The target is acylphosphatase from Eubacteriales: MKRYYIIVEGRVQGVGFRYFVQSIAAGYGLTGWVRNLENGMVDMEVQGEDALIHKFMTAVRKGNHFIRVEDYSMKPIALGVDSKFKIKY

The starting binder is a nanobody (VHH), numbered sequentially along its chain: QVQLQESGGGLVQPGGSLRLSCAASGFTFFSYRMSWVRQAPGEGREWVSSINKRTDFSYYADSVKGRFTIARDNVKNTLYLLMDSLKSDDTAVYYCARRDIETGRSSWGQGTQVTVSS

Predicted complex (target, then binder):
Amino acid sequence: MKRYYIIVEGRVQGVGFRYFVQSIAAGYGLTGWVRNLENGMVDMEVQGEDALIHKFMTAVRKGNHFIRVEDYSMKPIALGVDSKFKIKY
Amino acid sequence: QVQLQESGGGLVQPGGSLRLSCAASGFTFFSYRMSWVRQAPGEGREWVSSINKRTDFSYYADSVKGRFTIARDNVKNTLYLLMDSLKSDDTAVYYCARRDIETGRSSWGQGTQVTVSS
């Protein structure tokens, strides 16, 4: 069980990215949140099995026709308490 | 070593226009997302605009949307900010910035002063 703070940049706002992230996280049984930042980046916290978090990140980085992840960072952080993966406004 | 040099600031009347430039050297310019940030006297730094390393996508603070346009020339290693419909609230030192996403640290130029007054 691991938790990460992740920042993503690219074509990631106004293109359905937060919903895309939430759907992938739910499919892997991961918990946490995702949020748009004022500066056009997106941040998130993701918790679950470490192997599944890395599969999640591979799928997120792949994007889709509208979503292009150009760069990201991941930092391990302390475990939290979440019941689901939510979009934070 | 990263070097960023802003230019093109000046004194302008409300409603006027300016084009800021930032000459970049010491790094692979086209591989980095670039930003403009401004600082008014006695204020903190305020993010203005960013442009992705893919030049067809850019972001703007709400306070400048529709008035400012960010652009880049990857051949000349130059970042631009085209400012239209300038207001007194736009008075600030404008900085060109490159952020390292992993460390969160920014490299800055010395800035260029923009003064909007009647």

All structures and outcomes described here are computed predictions, and none comes from an experiment.

## Step 1: R54E and I101Y

With R54E in CDR2 and I101Y in CDR3, predicted binding is greatly reduced. In the starting binder, I101 lies against target I7, E9, D71 and Y72, and its backbone hydrogen-bonds to target S73. Binder R54 sits near the like-charged target R68, so glutamate looks attractive there. The variant cannot be placed reliably, however. Tyrosine may be too bulky for the isoleucine's site, though either mutation could be responsible. The starting design remains the parent sequence, on which the next variant is built.

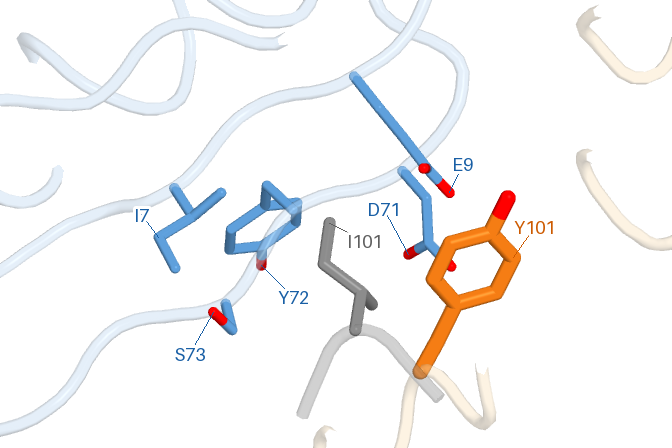
I101Y is laid onto the parent's pose near target I7, E9, D71, Y72 and S73, with the old side chain gray, the new one orange and target residues blue. Each close-up shows one of several predicted models, with close polar atoms joined by dashes; only those that persist from model to model count as bonds in the text.

## Step 2: Y59T, R99I and I101W

Combining Y59T in CDR2 with R99I and I101W in CDR3 gives a much poorer predicted binder, with no dependable pose. Binder Y59 normally hydrogen-bonds to the backbone of target G10 and V12, a reach that threonine probably lacks. Binder R99 only grazes target M41, while tryptophan at 101 may crowd the strands that isoleucine rests on. None of the three is kept.

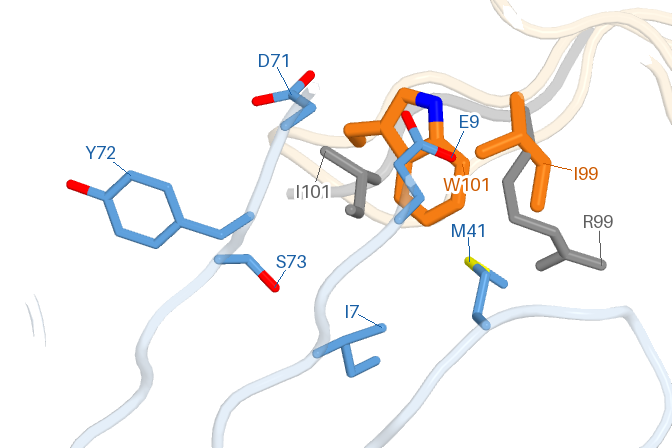
I101W and R99I are overlaid on the parent's pose near target I7, E9, M41 and Y72.

## Step 3: R33Y and S50N

The predicted effect of R33Y in CDR1 with S50N in CDR2 is negative. Binder R33 forms a salt bridge with target E9 and a hydrogen bond to the backbone of target N39, a residue that binder S50 just brushes. Tyrosine cannot supply the charge pairing, and both new side chains may fit awkwardly, but their contacts are uncertain. The parent sequence stays.

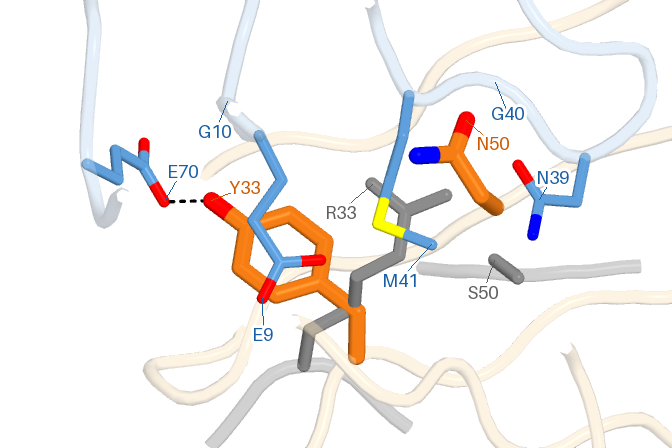
R33Y and S50N are shown with target E9, G10, N39 and G40.

## Step 4: R54D and F57Y

Two CDR2 mutations, R54D and F57Y, leave predicted binding essentially unchanged. Binder position 54 trades one like-charge neighbour for another: arginine is near target R68, whereas aspartate is near target E70. Binder D56 also loses its salt bridge to target R68. Binder Y57 rests against target R11, just as phenylalanine does. With no net gain, neither mutation is adopted.

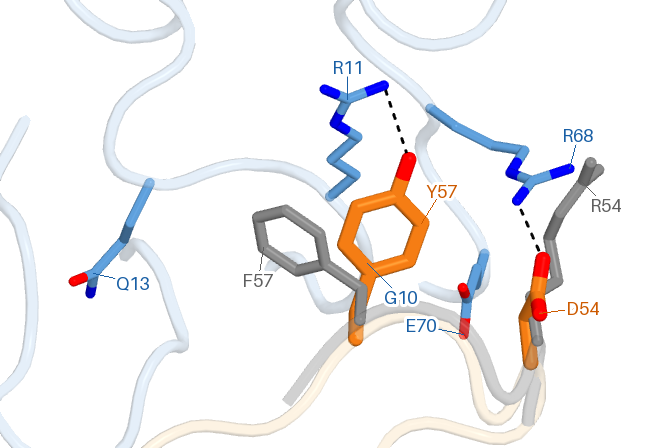
F57Y and R54D appear beside target R11, R68 and E70.

## Step 5: R33S, F57Y and I101L

The variant carrying R33S, F57Y and I101L is predicted to bind about as well as the parent sequence. In a shifted pose, binder S33 hydrogen-bonds to target E9 in place of the salt bridge, and binder Y57 leaves target R11 to hydrogen-bond with target R68. Leucine at 101 retains the isoleucine's contacts. Elsewhere, binder N52 and K53 exchange bonds to the target backbone for interactions with target E70 and D71. A neutral total can conceal opposing effects, which this step cannot separate. The parent sequence is retained.

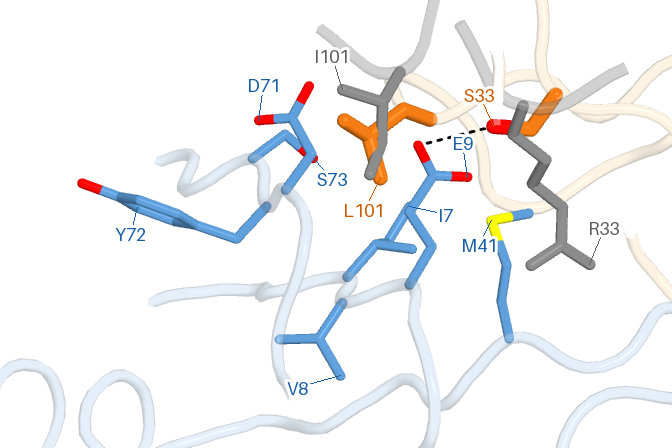
I101L and R33S are shown among target I7, V8, E9, D71 and Y72.

## Step 6: R33N, R54D and I101H

Together, R33N, R54D and I101H sharply reduce predicted binding, and they are discarded. No trustworthy pose emerges. Asparagine removes the charge that pairs with target E9, and histidine puts a polar ring where an aliphatic side chain meets target I7 and Y72. Since R54D is tolerated in step 4, the other two are the likelier causes.

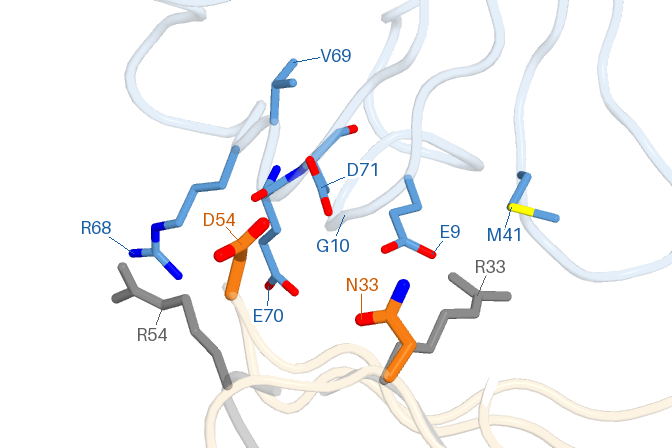
R33N and R54D are laid onto the parent's pose near target E9, R68 and E70.

## Step 7: N52Y, D56N and I101H

With N52Y and D56N in CDR2, plus I101H, the nanobody is predicted to bind far worse. The compact binder N52 fits against target G10 and E70 and hydrogen-bonds to the G10 backbone, so there may be little room for tyrosine. D56N removes the charge that pairs with target R68, and histidine again replaces the well-packed isoleucine. Without a reliable pose, these explanations remain inferences. The parent sequence stands.

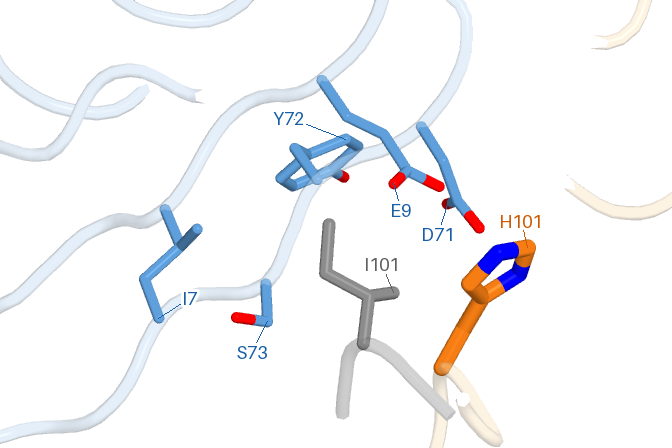
I101H is overlaid on the parent's pose beside target I7, E9, D71, Y72 and S73.

## Step 8: R54Y, R99N and E102R

With R54Y in CDR2 and R99N and E102R in CDR3, predicted binding is improved. Where binder R99 only grazes target M41, the shorter N99 settles against target N39 and M41 and hydrogen-bonds to the N39 backbone. Binder Y54 has no stable contact but removes a positive charge near target R68, while binder R102 only skims target I7 and S73. The pose shifts, bringing binder framework residue R45 against target E38.

The new contacts make N99 a plausible contributor, although its effect is not isolated. All three mutations enter the parent sequence.

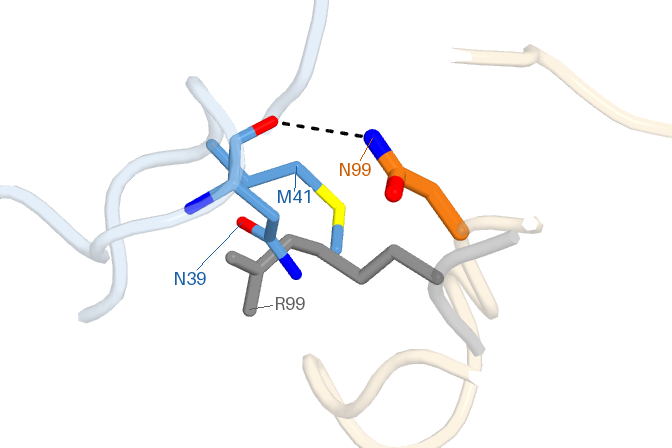
R99N is shown near target N39 and M41, with the old binder laid onto the new pose.

## Step 9: I101L and T103N

The CDR3 pair I101L and T103N has a strongly negative predicted effect and is dropped. Binder I101 now contacts target V8 as well as I7, E9, D71 and Y72, while binder T103 lightly touches target Y5 and I7. The variant has no dependable pose. Leucine is tolerated in step 5, so either the present arrangement is more sensitive to side-chain shape or T103N costs more than its sparse contacts suggest.

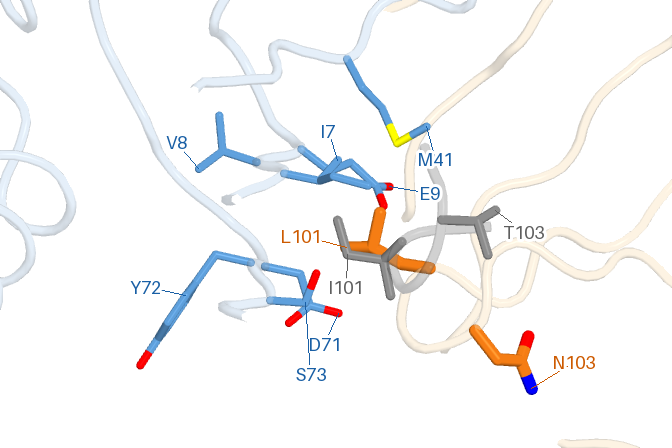
I101L and T103N appear with target I7, V8, E9, Y72 and S73.

## Step 10: G104Y and S106Q

Introducing G104Y and S106Q into CDR3 makes a poorer predicted binder. In the parent sequence, both the G104 backbone and S106 hydrogen-bond to target N39. Their replacements instead lean on target Y5 and M41, respectively. Binder V37 and N99 gain contacts with target N39, but these and the added packing apparently fail to make up for the two lost bonds. The small residues stay.

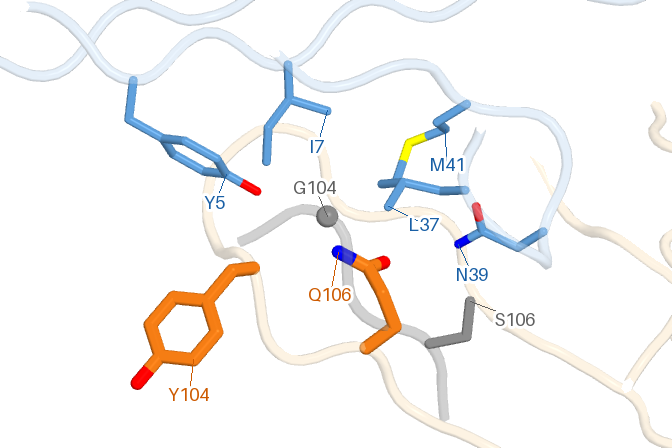
G104Y and S106Q are shown near target Y5, L37, N39 and M41.

## Step 11: Y54R and T55G

The predicted effect of Y54R and T55G, neighbours in CDR2, is positive. The contacts do not explain it: neither position touches the target steadily before or after, and binder N52 and K53 lose their bonds to target E70 and D71. Glycine permits backbone angles that threonine disfavors, so it may ease the loop's shape. Both mutations are carried forward, returning position 54 to its starting arginine.

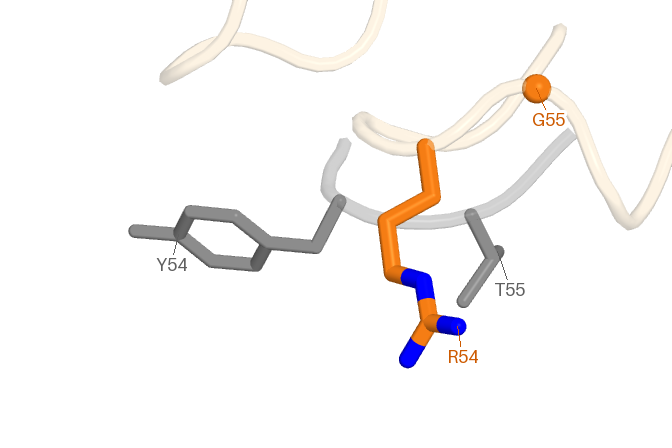
Y54R and T55G are shown with no target residue close enough to draw.

## Step 12: R33S and F57Y

Adding R33S and F57Y gives a much better predicted binder, which becomes the parent sequence. Binder position 33 gives up its salt bridge to target E9 and its contacts with target G10 for a serine hydrogen bond to E9. Binder F57 already lies against target R68, and tyrosine preserves that packing while adding a hydrogen bond. Binder N52 regains its bond to target E70, and binder I101 gains contact with target D71, though binder N99 loses its backbone bond to target N39.

The smaller serine may let the surfaces fit more closely, but the credit belongs to the pair. The same mutations bring no gain in step 5, where both the accompanying I101L and the different parent sequence could account for the contrast.

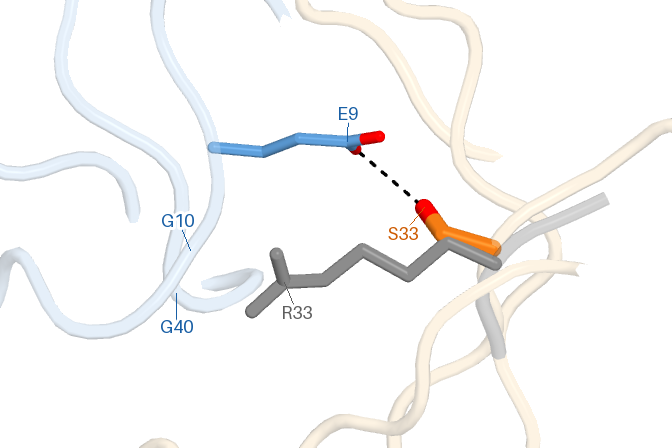
R33S appears beside target E9, G10 and G40.

## Step 13: Y57R, R102E and S106D

Predicted binding is severely reduced by Y57R, R102E and S106D, and the variant cannot be positioned with confidence. Arginine at 57 would face the positive target R68, risking repulsion where tyrosine makes a hydrogen bond. Aspartate may disturb the bond from binder S106 to target N39, while the charge reversal at 102 affects only a marginal contact. All three are rejected.

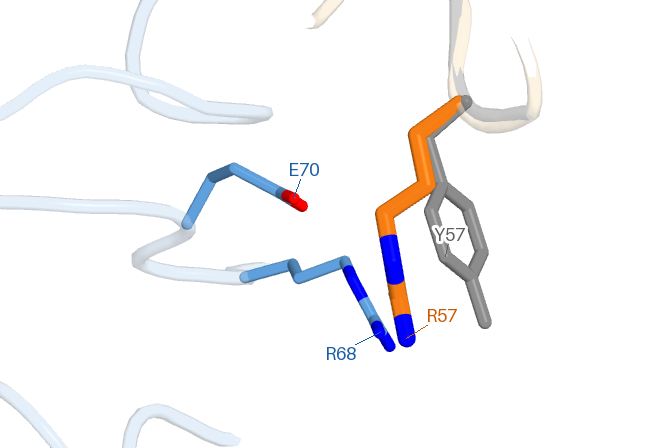
Y57R is laid onto the parent's pose near target R68 and E70.

## Step 14: D100W, I101Q and T103I

A CDR3 bearing D100W, I101Q and T103I is predicted to bind far worse, with no reliable pose. Glutamine would put a polar amide against target I7, V8 and Y72, a likely poor substitute for isoleucine. Binder D100 and T103 hardly meet the target, but changing them could reshape the loop that presents position 101. The parent sequence is kept.

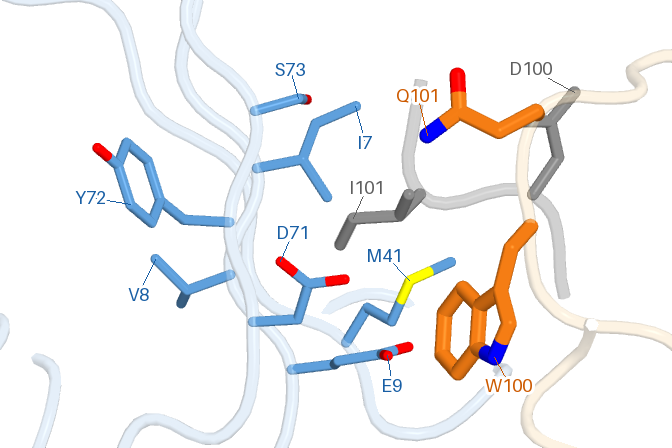
I101Q and D100W are overlaid on the parent's pose near target I7, V8, M41 and Y72.

## Step 15: N52K and R102Y

N52K with R102Y yields a much poorer predicted binder. Lysine replaces the asparagine's hydrogen bond to target E70 with a salt bridge, and binder Y102 makes firmer contact with target S73. Those contacts look favorable and do not explain the drop. One clue is that binder Y59 loses its own hydrogen bond to target E70, suggesting that the long lysine disrupts a shared arrangement. Neither mutation is retained.

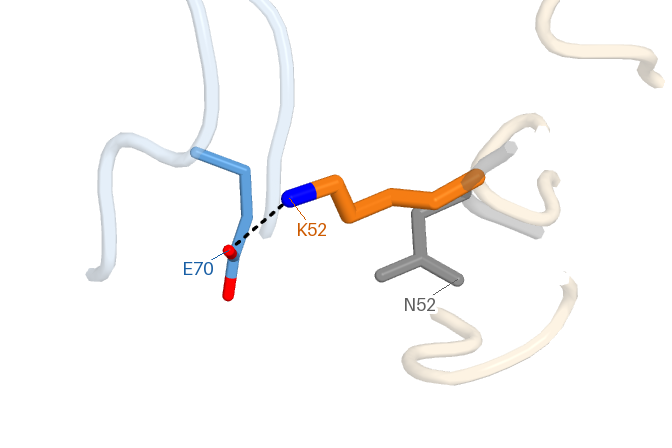
N52K is shown with target E70.

## Step 16: Y59E, T103Q and R105L

For Y59E, T103Q and R105L, the predicted effect is strongly negative. Binder Y59 covers target G10 and R11 and hydrogen-bonds to target E70. Glutamate keeps only the R11 contact, and its charge is probably unwelcome near E70. Binder Q103 remains peripheral, while L105 loses the arginine's faint contact with target N39 and M41. Binder N52, I101 and G104 each lose an interaction too, despite some gains at binder S50 and Y57. The parent sequence stays.

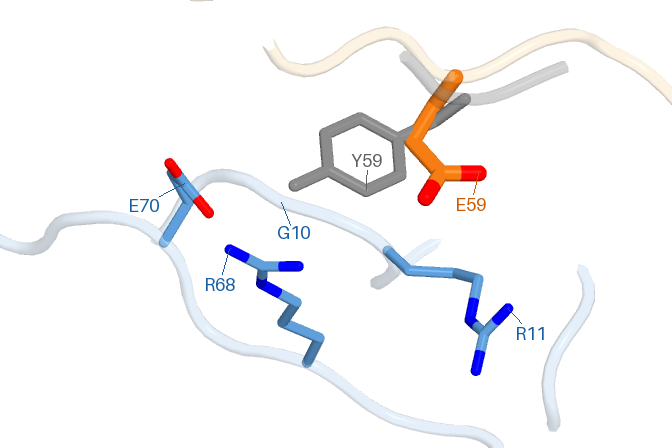
Y59E appears among target G10, R11, R68 and E70.

## Step 17: N99S, I101Y and T103Q

After N99S, I101Y and T103Q, predicted binding is greatly reduced, and the variant is set aside. Serine offers less surface than binder N99 for packing against target N39 and M41. As in step 1, a variant with tyrosine at 101 has no credible pose, consistent with a site that accommodates rings poorly.

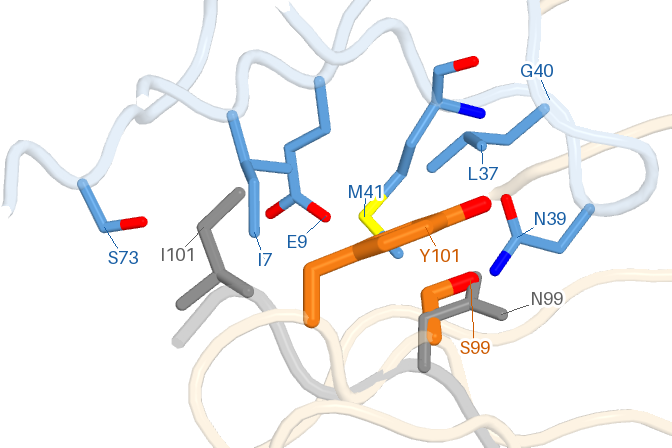
I101Y and N99S are laid onto the parent's pose near target I7, E9, N39 and M41.

## Step 18: Y57K and N99S

With Y57K and N99S, the nanobody is predicted to bind much worse. Lysine loses the tyrosine's packing and hydrogen bond with target R68, possibly through charge repulsion, and only brushes target E70. Binder S99 hydrogen-bonds to target N39 and still contacts target M41, but the pose shifts and binder G104 loses its bond to N39. Neither mutation goes forward.

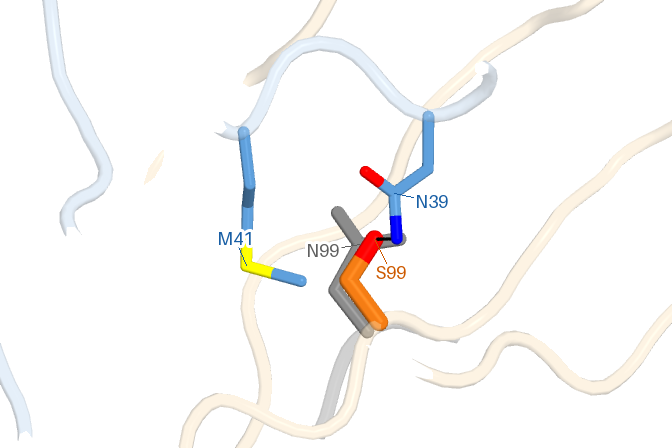
N99S is shown beside target N39 and M41.

## Step 19: N99Y and R102I

The pair N99Y and R102I produces a far poorer predicted binder and is not kept. Its pose is unresolved, but tyrosine may be too large for the space that asparagine occupies against target N39 and M41. Binder R102 makes little direct contact, yet losing its charge could also contribute.

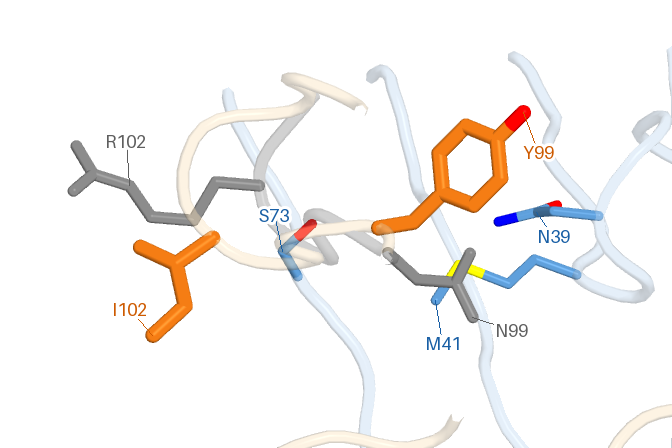
N99Y and R102I appear with target N39, M41 and S73.

## What the predictions favor

The best design is the parent sequence established in step 12: QVQLQESGGGLVQPGGSLRLSCAASGFTFFSYSMSWVRQAPGEGREWVSSINKRGDYSYYADSVKGRFTIARDNVKNTLYLLMDSLKSDDTAVYYCARNDIRTGRSSWGQGTQVTVSS

It differs from the start by R33S, T55G, F57Y, R99N and E102R. It is predicted to bind far better, and its interface is modelled with confidence.

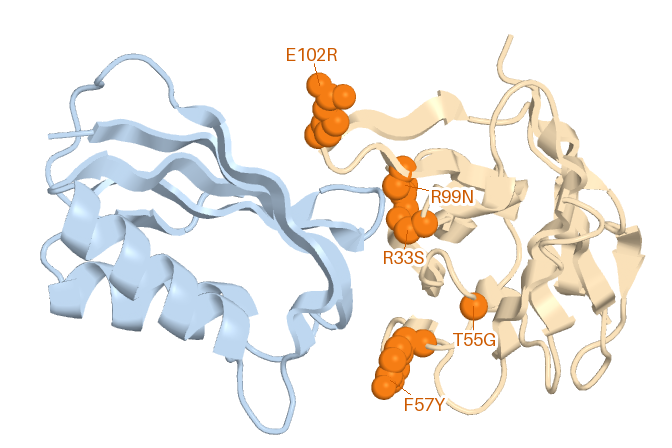
The whole final complex is shown with the target pale blue, the binder pale orange and side chains that differ from the start as orange spheres.

The predictions favor a branched aliphatic side chain at binder position 101, preferably isoleucine, lying across target I7, V8, E9, D71 and Y72 with a backbone bond to target S73. Around target N39 they favor compact residues: binder N99 provides packing, while binder S35, G104 and S106 provide hydrogen bonds. Binder framework residues R45 and W47 rest against the same stretch, target E38 to G40.

Neutral hydrogen-bonding groups appear to suit several of the target's charged residues. Binder S33 meets target E9, binder Y57 meets target R68, and binder N52 and Y59 share target E70, with both tyrosine rings adding packing. Binder K53 supplies a salt bridge to target D71. The favored design also has G55 and R102, though neither has a clear contact role.

The changes to avoid are rings or polar side chains at binder position 101, positive charge at 57, loss of the tyrosine at 59, and bulky residues at 52, 99, 104 and 106. Each is tested only alongside other mutations, so these are patterns across variants. Overall, the predictions favor close fit and an intact set of hydrogen bonds over extra bulk or additional salt bridges.